A helical surface that mixes acidic and basic side chains with small hydrophobic patches poses a chemical problem: a binder must cover the nonpolar carbon without leaving buried polar groups unpaired. Here that surface belongs to a YbgF trimerisation domain-containing protein from Alphaproteobacteria, and the binder is a nanobody. All structures and binding outcomes below are computational predictions, and none is measured.

Target sequence: MRYASAALLCATLMFTNTAAFAETDEADKARIQILEDQVTQLKAEVRRLRLTTSEMQTRLNQVNIILHDLQQPEKAELSDEEADCQQRLADAHKTRDKLVSLGYKAGHPDVVNVSVLLEQLEKECKSKQP

Starting nanobody: QVQLAESGGGLVQPGGSLRLSCSASGGIFNIFRMGWYRQAPGKQRELVASIFGFVPGLTNYADSVKGRFTISRDNVEKRVYLEMNNLKPEDTAVYYCNADINPKRYWGQGTQVTVSS

The predicted pose of the binder on its target:
């Protein structure tokens, strides 16, 4: 009687452990399949997001081209008269700045003459703007 | 009436030097601004260098020539000079002497400078 009870108990424990181990293997295979499906779906979503991002970048580039065309006015092509006047105005400003940096005062002949020239050029250049 | 005449242009190799001279005759020399302009084919006329007034060192240069070109003036001989060193192909142009004597501007006929191998 003790022999039969111990043998039955051992067989039951071995069968139970084998069934639990087999169930664990089947659960692991199912879990791996779910994860593989999720990875496949995530890869597809990443691909979709990359395409959407590329389309948005293309649209931004098109908007930037339009804005550049609107913001690049014809004044980048100054007439010969406007360009000459702007060069002379810039040159006179440099001369005035040099006189100031050297410490010459408003009464000095060169300061007077460059100040008169600047006043004339500012009026002349303004009249040549469209 | 002021008349301006340029000289000293010519053909020179890259890295070479030229000295342009501008003589002024008639009227009052050099009261306000004297300068050198250049015009290359298909480009706008560019102010290259200027000299103003009587205070020494009132000279200005275009950025493209700064450090290579020197403008100077001889009030006794009534001449303005442009010393051009380390010449480059992009310096090829007709160079004009200019005098701005308020309210009038005077120009020379121009002298050709060609920088080519």
């Amino acid at each position: 009687m003790r022999y039969a009870s111990a043998a039955l108990l051992c067989a039951t424990l071995m069968f139970t452990n084998t069934a639990a181990f087999a169930e664990t293997d089947e659960a692991d295979k199912a879990r791996i399949q779910i994860l593989e499906d999720q990875v496949t779906q995530l890869k597809a979503e990443v691909r979709r997001l990359r395409l959407t991002t590329s389309e948005m970048q293309t649209r931004l580039n098109q908007v930037n081209i339009i804005l550049h065309d609107l913001q690049q006015p014809e004044k980048a092509e100054l007439s010969d008269e406007e360009a000459d006047c702007q060069q002379r105005l810039a040159d006179a400003h440099k001369t005035r700045d040099k006189l100031v940096s050297l410490g010459y005062k408003a009464g000095h002949p060169d300061v007077v003459n460059v100040s008169v020239l600047l006043e004339q050029l500012e009026k002349e250049c303004k009249s040549k703007q469209p | 009436q002021v008349q301006l005449a340029e000289s000293g242009g010519g053909l020179v190799q890259p890295g070479g030097s030229l000295r342009l001279s501008c003589s002024a005759s008639g009227g009052i020399f050099n009261i306000f601004r004297m300068g050198w302009y250049r015009q290359a084919p298909g480009k706008q006329r560019e102010l290259v260098a200027s000299i103003f007034g009587f205070v020494p060192g009132l000279t200005n240069y275009a950025d493209s020539v700064k450090g290579r070109f020197t403008i100077s003036r001889d009030n006794v001989e009534k001449r303005v000079y442009l010393e051009m060193n380390n010449l480059k192909p992009e310096d090829t142009a007709v160079y004009y002497c200019n005098a701005d004597i308020n309210p009038k501007r005077y120009w020379g006929q121009g002298t050709q400078v060609t920088v080519s191998s």

Numbering runs sequentially along each chain, not by an antibody scheme. Substitutions are always in the nanobody, and the residues they contact are the target's. Each variant is compared with the working design, the best so far.

## Variant 1

Problem: In CDR2, Phe54 hydrogen-bonds through its backbone to target Asp110, while Leu58 packs against Thr95, Leu99 and Asp110. What do p.Phe54Tyr and p.Leu58Thr do?

Solution: The variant ranks worse. The pose shifts and Tyr54 keeps the backbone bond, but nanobody Thr58 touches only Thr95 and Lys98. A smaller, polar side chain may cover the Leu99 patch poorly.

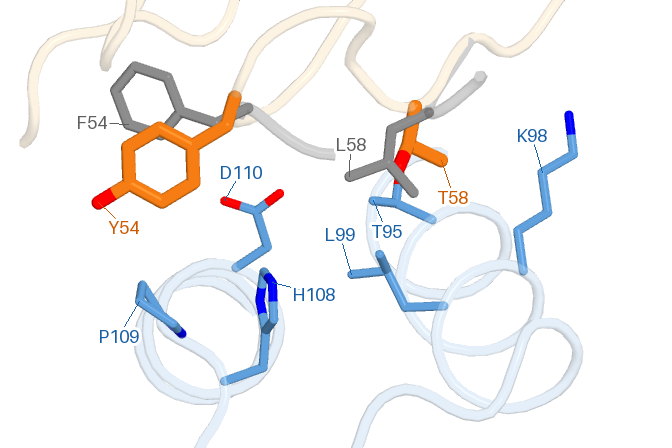
Substitutions p.Leu58Thr and p.Phe54Tyr near target Thr95, Leu99 and Asp110, with old side chains gray (overlaid on the new pose), new ones orange and target residues blue. Only one of the repeated predictions is pictured each time, with dashes for its possible hydrogen bonds; some don't hold up in repeat predictions, and the text doesn't count them.

## Variant 2

Problem: CDR1's Arg33 forms a salt bridge with target Asp91. In CDR2, Phe52 contacts Thr95, Asn113 and Val114, and Val55 contacts Leu99, Tyr104 and Asp110. How do p.Arg33Leu, p.Phe52Leu and p.Val55Ile fare?

Solution: They rank far worse, with no reliable binding geometry. Losing the aromatic ring at 52 may leave a gap, but the substitutions cannot be separated.

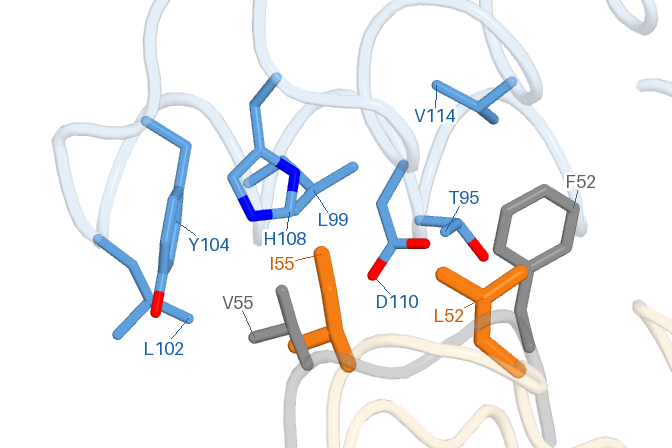
Substitutions p.Val55Ile and p.Phe52Leu on the earlier pose, near target Thr95, Leu99 and Val114.

## Variant 3

Problem: Arg33 pairs with target Asp91, and CDR3's Arg105 with Asp84. Gly53 grazes Asp110, which Phe54's backbone bonds. What follows from p.Arg33Thr, p.Gly53Met, p.Phe54Gly and p.Arg105Asp?

Solution: The result is far inferior by the score, and its placement is uncertain. Aspartate at 105 could repel Asp84, and moving the glycine may reshape CDR2.

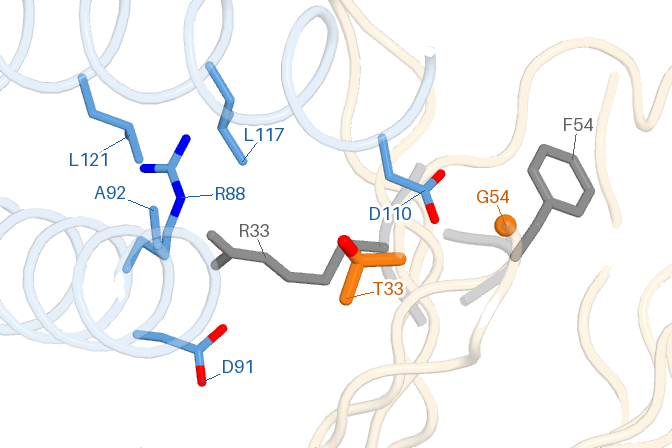
Substitutions p.Arg33Thr and p.Phe54Gly on the earlier pose, near target Arg88, Asp91 and Asp110.

## Variant 4

Problem: Ser50 hydrogen-bonds to target Asp91, Val55 rests against Leu99 and Tyr104, and Arg105 pairs with Asp84. What is the effect of p.Ser50Asn, p.Val55Lys and p.Arg105His?

Solution: The set is expected to reduce affinity greatly, and the model cannot place the nanobody with confidence. Lysine brings charge to a largely nonpolar patch, while mostly neutral histidine probably cannot sustain the salt bridge.

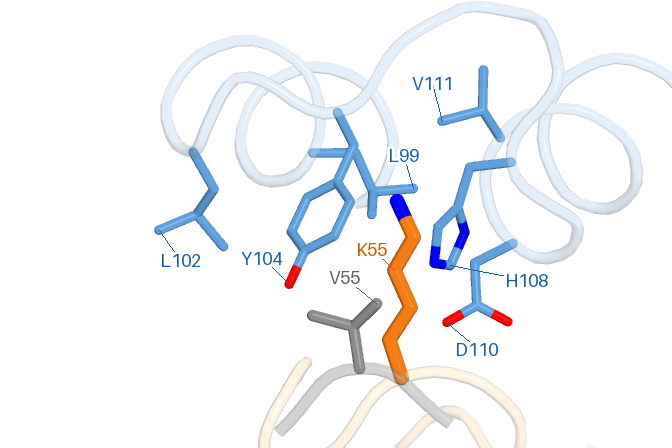
Substitution p.Val55Lys on the earlier pose, near target Leu99, Tyr104 and Asp110.

## Variant 5

Problem: Phe52 lies against target Thr95 and Val114, Gly53 brushes Asp110, and Thr59's backbone bonds to Lys98. Where do p.Phe52Tyr, p.Gly53Gln and p.Thr59Glu leave the design?

Solution: It ranks far worse and lacks a dependable pose. Glutamate might seem to suit Lys98, but the existing bond needs no side chain. The added hydroxyl at 52 or bulk at 53 may fit badly.

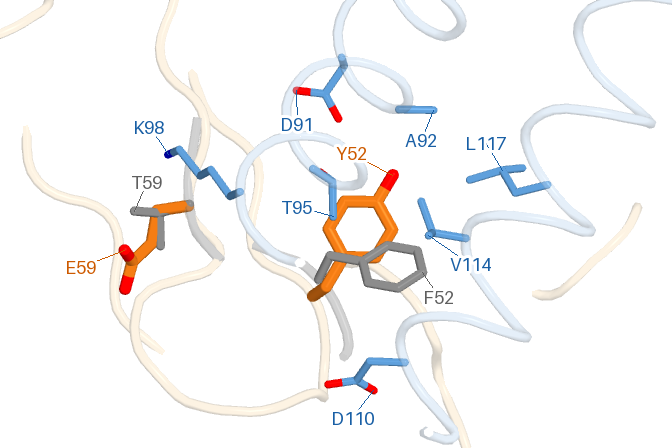
Substitutions p.Phe52Tyr and p.Thr59Glu on the earlier pose, near target Thr95, Lys98 and Val114.

## Variant 6

Problem: Phe52 contacts target Val114, Val55 contacts Leu99, Thr59 bonds to Lys98, and Arg105 pairs with Asp84. What about p.Phe52Val, p.Val55His, p.Thr59Gln and p.Arg105Tyr?

Solution: By the score this variant is far inferior, and no trustworthy complex emerges. Shrinking residue 52 and removing the charge at 105 plausibly weaken separate parts of the interface at once.

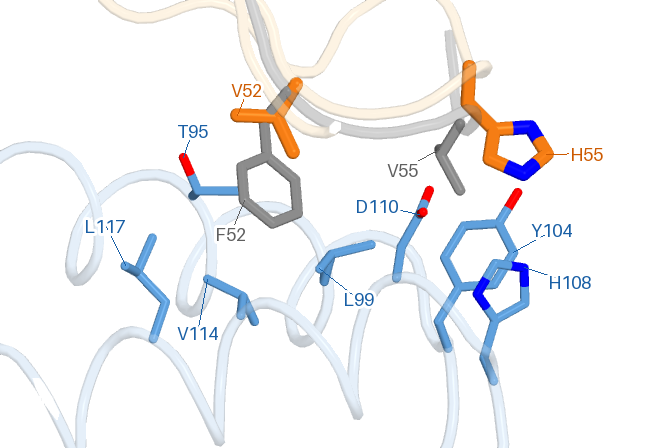
Substitutions p.Val55His and p.Phe52Val on the earlier pose, near target Thr95, Leu99 and Val114.

## Variant 7

Problem: CDR1's Phe32 touches target Asn113, as does Phe52, which also meets Thr95 and Val114. How do p.Phe32Leu and p.Phe52Trp compare?

Solution: The pair ranks better and becomes the working design. In a shifted pose, Leu32 meets Leu117, while Trp52 packs against Asp91, Ala92, Thr95, Val114 and Leu117 and hydrogen-bonds to Asp91 and Thr95. Phe54 trades its backbone bond for side-chain packing. Tryptophan's broad ring and NH group probably suit this partly polar surface, though Leu32 may share the credit.

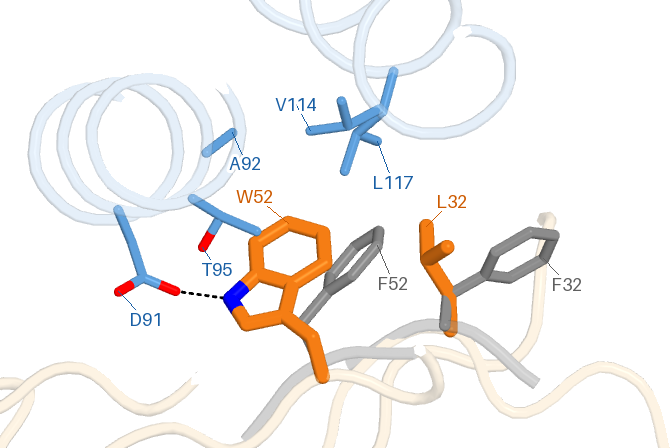
Substitutions p.Phe52Trp and p.Phe32Leu near target Asp91, Thr95 and Leu117, with the old binder overlaid on the new pose.

## Variant 8

Problem: Val55 now touches target Tyr104, and Leu58 touches Lys98 and Leu99. Pro56 and CDR3's Pro103 make no lasting contact. What comes of p.Val55Ile, p.Pro56Ala, p.Leu58Ile and p.Pro103Tyr?

Solution: Together they are expected to enhance affinity, and all carry forward. The pose shifts, with Ile55 against His108, Ala56 against Tyr104, and Ile58 adding Thr95. The backbones of residues 54 to 56 bond to Asp110, plausibly helped by replacing proline, which lacks a backbone NH. Tyr103 hydrogen-bonds to Asn113 and packs against Val116, giving CDR3 a new foothold.

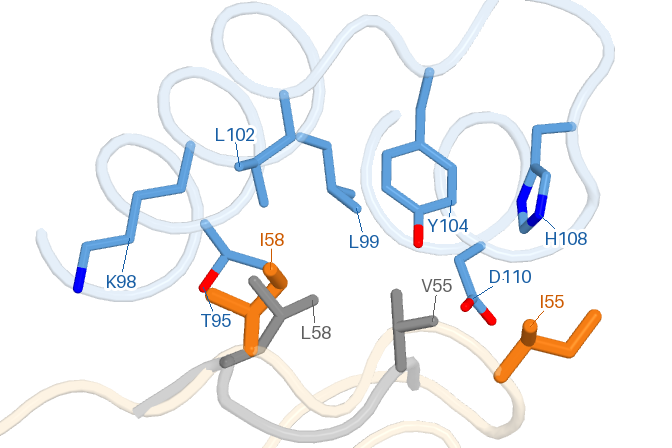
Substitutions p.Leu58Ile and p.Val55Ile near target Thr95, Leu99 and His108.

## Variant 9

Problem: Ile58 covers target Thr95, Lys98 and Leu99, and Tyr103 engages Asn113 and Val116. What happens with p.Ile58Thr and p.Tyr103Asn?

Solution: The ranking is far worse. Nanobody Thr58 again misses Leu99, Asn103 finds no steady partner, and Phe54 loses its backbone bond to Asp110. Both new side chains are probably too small and polar to replace the lost packing.

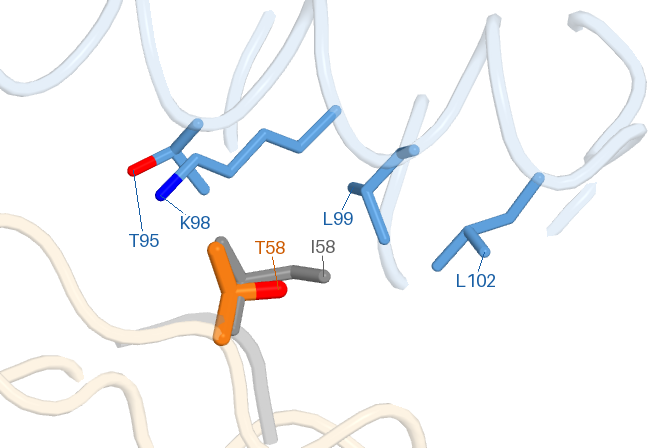
Substitution p.Ile58Thr near target Thr95, Lys98 and Leu99.

## Variant 10

Problem: Leu32 touches target Asn113, Gly53 and Phe54 adjoin Asp110, and Ile58 contacts Thr95, Lys98 and Leu99. How does the design respond to p.Leu32Phe, p.Gly53Tyr, p.Phe54Tyr and p.Ile58Trp?

Solution: A large reduction in affinity is expected, with no convincing pose. The added rings may crowd the interface. Every variant replacing Gly53 fares badly, though each carries other substitutions too.

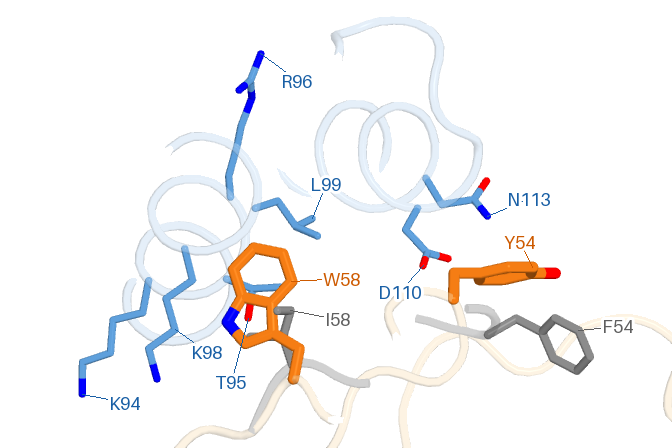
Substitutions p.Ile58Trp and p.Phe54Tyr on the earlier pose, near target Thr95, Leu99 and Asp110.

## Variant 11

Problem: Arg33 pairs with target Asp91 and Arg105 with Asp84, while Ile55 meets His108 and Asp110, and Tyr103 bonds to Asn113. What results from p.Arg33Thr, p.Ile55Glu, p.Tyr103Phe and p.Arg105Asp?

Solution: This combination is far inferior by the score, and its docking is unresolved. The new carboxylates would lie near Asp110 and Asp84, making repulsion a likely contributor. Phenylalanine also lacks tyrosine's hydrogen-bonding hydroxyl.

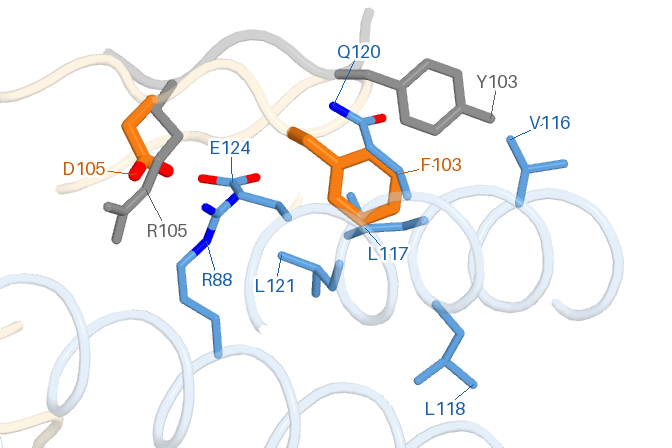
Substitutions p.Tyr103Phe and p.Arg105Asp on the earlier pose, near target Arg88, Val116 and Leu117.

## Variant 12

Problem: Trp52 spans target Asp91, Ala92, Thr95, Val114 and Leu117, while Ala56 meets Tyr104 and Asp110. What do p.Trp52Val and p.Ala56Asn bring?

Solution: The variant ranks far worse and cannot be positioned reliably. Valine offers neither tryptophan's area nor its side-chain hydrogen bonding, a likely cause, although Asn56 may also disturb the loop.

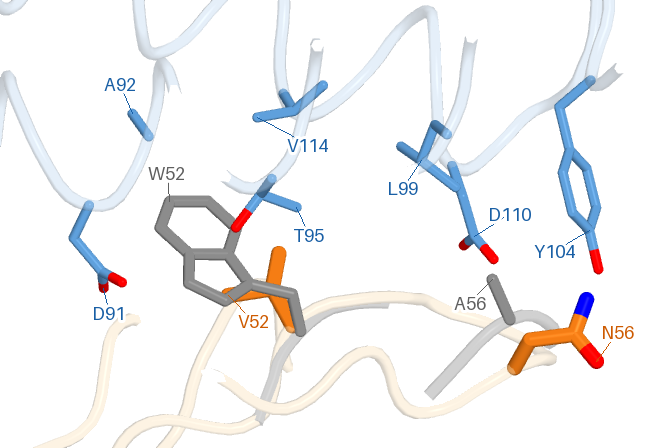
Substitutions p.Trp52Val and p.Ala56Asn on the earlier pose, near target Asp91, Thr95 and Tyr104.

## Variant 13

Problem: The backbones of Phe54 and Ile55 bond to target Asp110, Ile58 covers Leu99, and Tyr103 engages Asn113 and Val116. How do p.Phe54Glu, p.Ile55Leu, p.Ile58Asp and p.Tyr103His perform?

Solution: They are expected to reduce affinity sharply, and the predicted arrangement is doubtful. Acidic side chains near Asp110 and against nonpolar Leu99 plausibly incur both repulsion and the cost of shedding water.

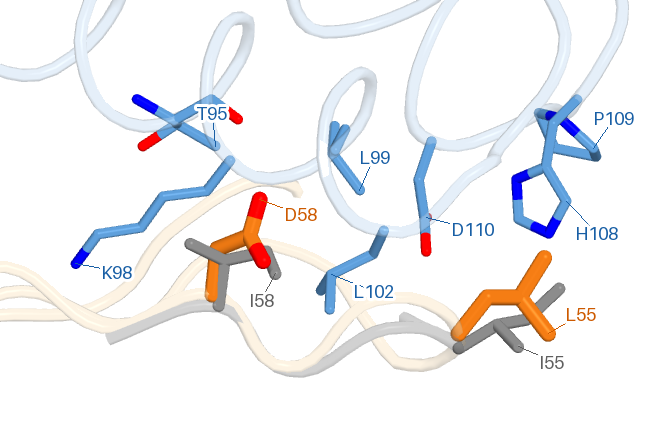
Substitutions p.Ile58Asp and p.Ile55Leu on the earlier pose, near target Leu99, His108 and Asp110.

## Variant 14

Problem: Ile58 packs against target Thr95, Lys98 and Leu99, and Tyr103 reaches Asn113 and Val116. What is the outcome of p.Ile58Val and p.Tyr103Thr?

Solution: The pair is inferior by the score. Val58 keeps the same partners, whereas Thr103 only skims Gln120, and framework Gln44 loses its bonds to Leu78 and Asp80. This points toward the missing tyrosine without proving it responsible.

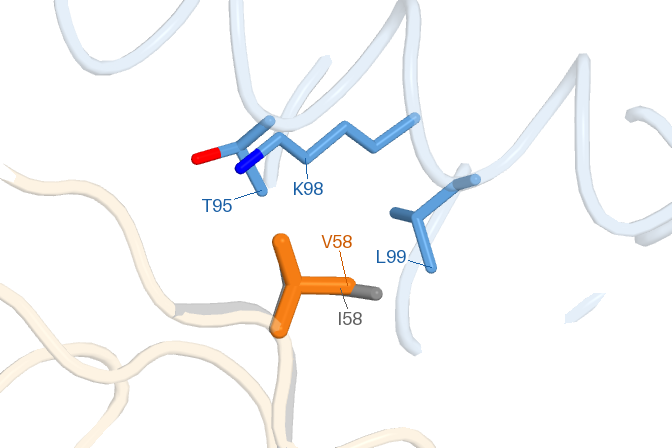
Substitution p.Ile58Val near target Thr95, Lys98 and Leu99, with the old binder overlaid on the new pose.

## Variant 15

Problem: Arg33 forms its salt bridge with target Asp91, while Phe29 in CDR1 and Gly57 in CDR2 have no steady partners. What do p.Phe29Gly, p.Arg33Ser and p.Gly57Ile produce?

Solution: The variant is superior by the score and becomes the working design. None of the new residues steadily touches the target. Elsewhere, nanobody Asp100 gains packing against Leu117, and nanobody Lys66 approaches the like-charged Lys94. These contacts do not clearly explain the gain, but the Arg33 salt bridge appears dispensable here.

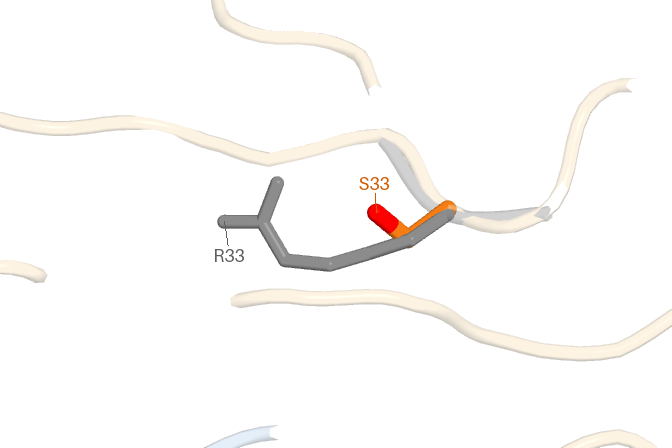
Substitution p.Arg33Ser, with the old binder overlaid on the new pose and no target residue close enough to draw.

## Variant 16

Problem: Ser50 hydrogen-bonds to target Asp91, and Ile55 packs against His108 while its backbone bonds to Asp110. How do p.Ser50Lys and p.Ile55Arg rank?

Solution: They rank worse. Lys50 presses against Asp91 without the hydrogen bond, and Arg55 keeps the backbone bond but loses His108. Neither forms a salt bridge, suggesting that opposite charge is of little use without suitable geometry.

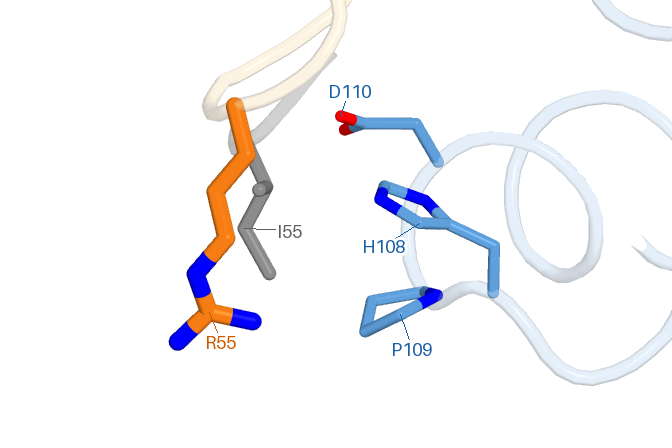
Substitution p.Ile55Arg near target His108, Pro109 and Asp110.

## Variant 17

Problem: Ile55 touches target His108, Ala56 touches Tyr104 and Asp110, and Tyr103 now engages Asn113, Val116, Leu117 and Gln120. What follows from p.Ile55Val, p.Ala56Ser and p.Tyr103Asp?

Solution: Affinity is expected to fall greatly, and the model settles on no credible pose. Valine occupies 55 in earlier working designs, so the likelier culprit is a carboxylate replacing the ring beside Val116 and Leu117. Ser56 cannot be excluded.

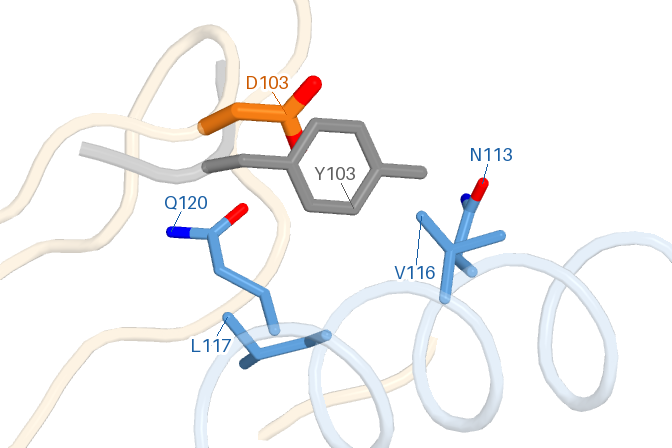
Substitution p.Tyr103Asp on the earlier pose, near target Asn113, Val116 and Leu117.

## What the target wants

Variant 15 is the overall best, ranking far better than the start with a confidently predicted interface. It carries p.Phe29Gly, p.Phe32Leu, p.Arg33Ser, p.Phe52Trp, p.Val55Ile, p.Pro56Ala, p.Gly57Ile, p.Leu58Ile and p.Pro103Tyr.

Final nanobody: QVQLAESGGGLVQPGGSLRLSCSASGGIGNILSMGWYRQAPGKQRELVASIWGFIAIITNYADSVKGRFTISRDNVEKRVYLEMNNLKPEDTAVYYCNADINYKRYWGQGTQVTVSS

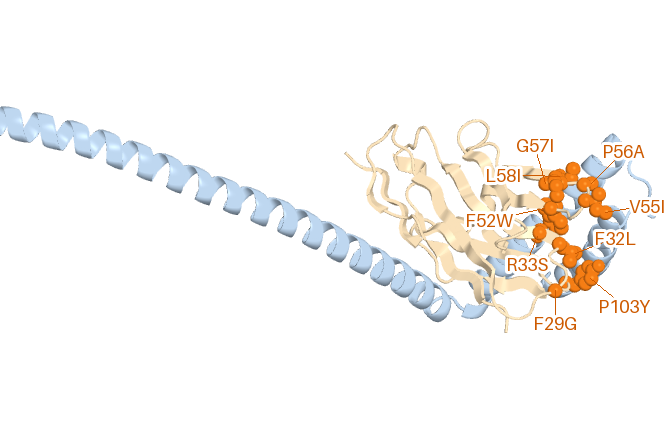
The final complex, with the target pale blue, the nanobody pale orange and side chains that differ from the start as orange spheres.

The predictions favor large aromatics that can also hydrogen-bond: Trp52 between target Asp91, Thr95 and Val114, and Tyr103 against Asn113, Val116 and Leu117. They favor aliphatic side chains nearby, with Leu32 at Leu117, Ile55 at His108, Ala56 at Tyr104 and Ile58 at Leu99. The CDR2 loop keeps Gly53 and offers the backbone of residues 54 to 56 to target Asp110.

The favored design also retains its polar contacts. Nanobody Ser50 and Asn60 bond to target Asp91, the backbones of Arg45 and Leu47 bond to Gln87, and Asp100 and Arg105 pair with Arg88 and Asp84, respectively.

The predictions disfavor smaller residues at 52 or 103, bulk at 53, polar residues at 58, charge at 50 or 55, and acids facing the target's aspartates. Because every variant combines substitutions, each of these preferences remains an inference.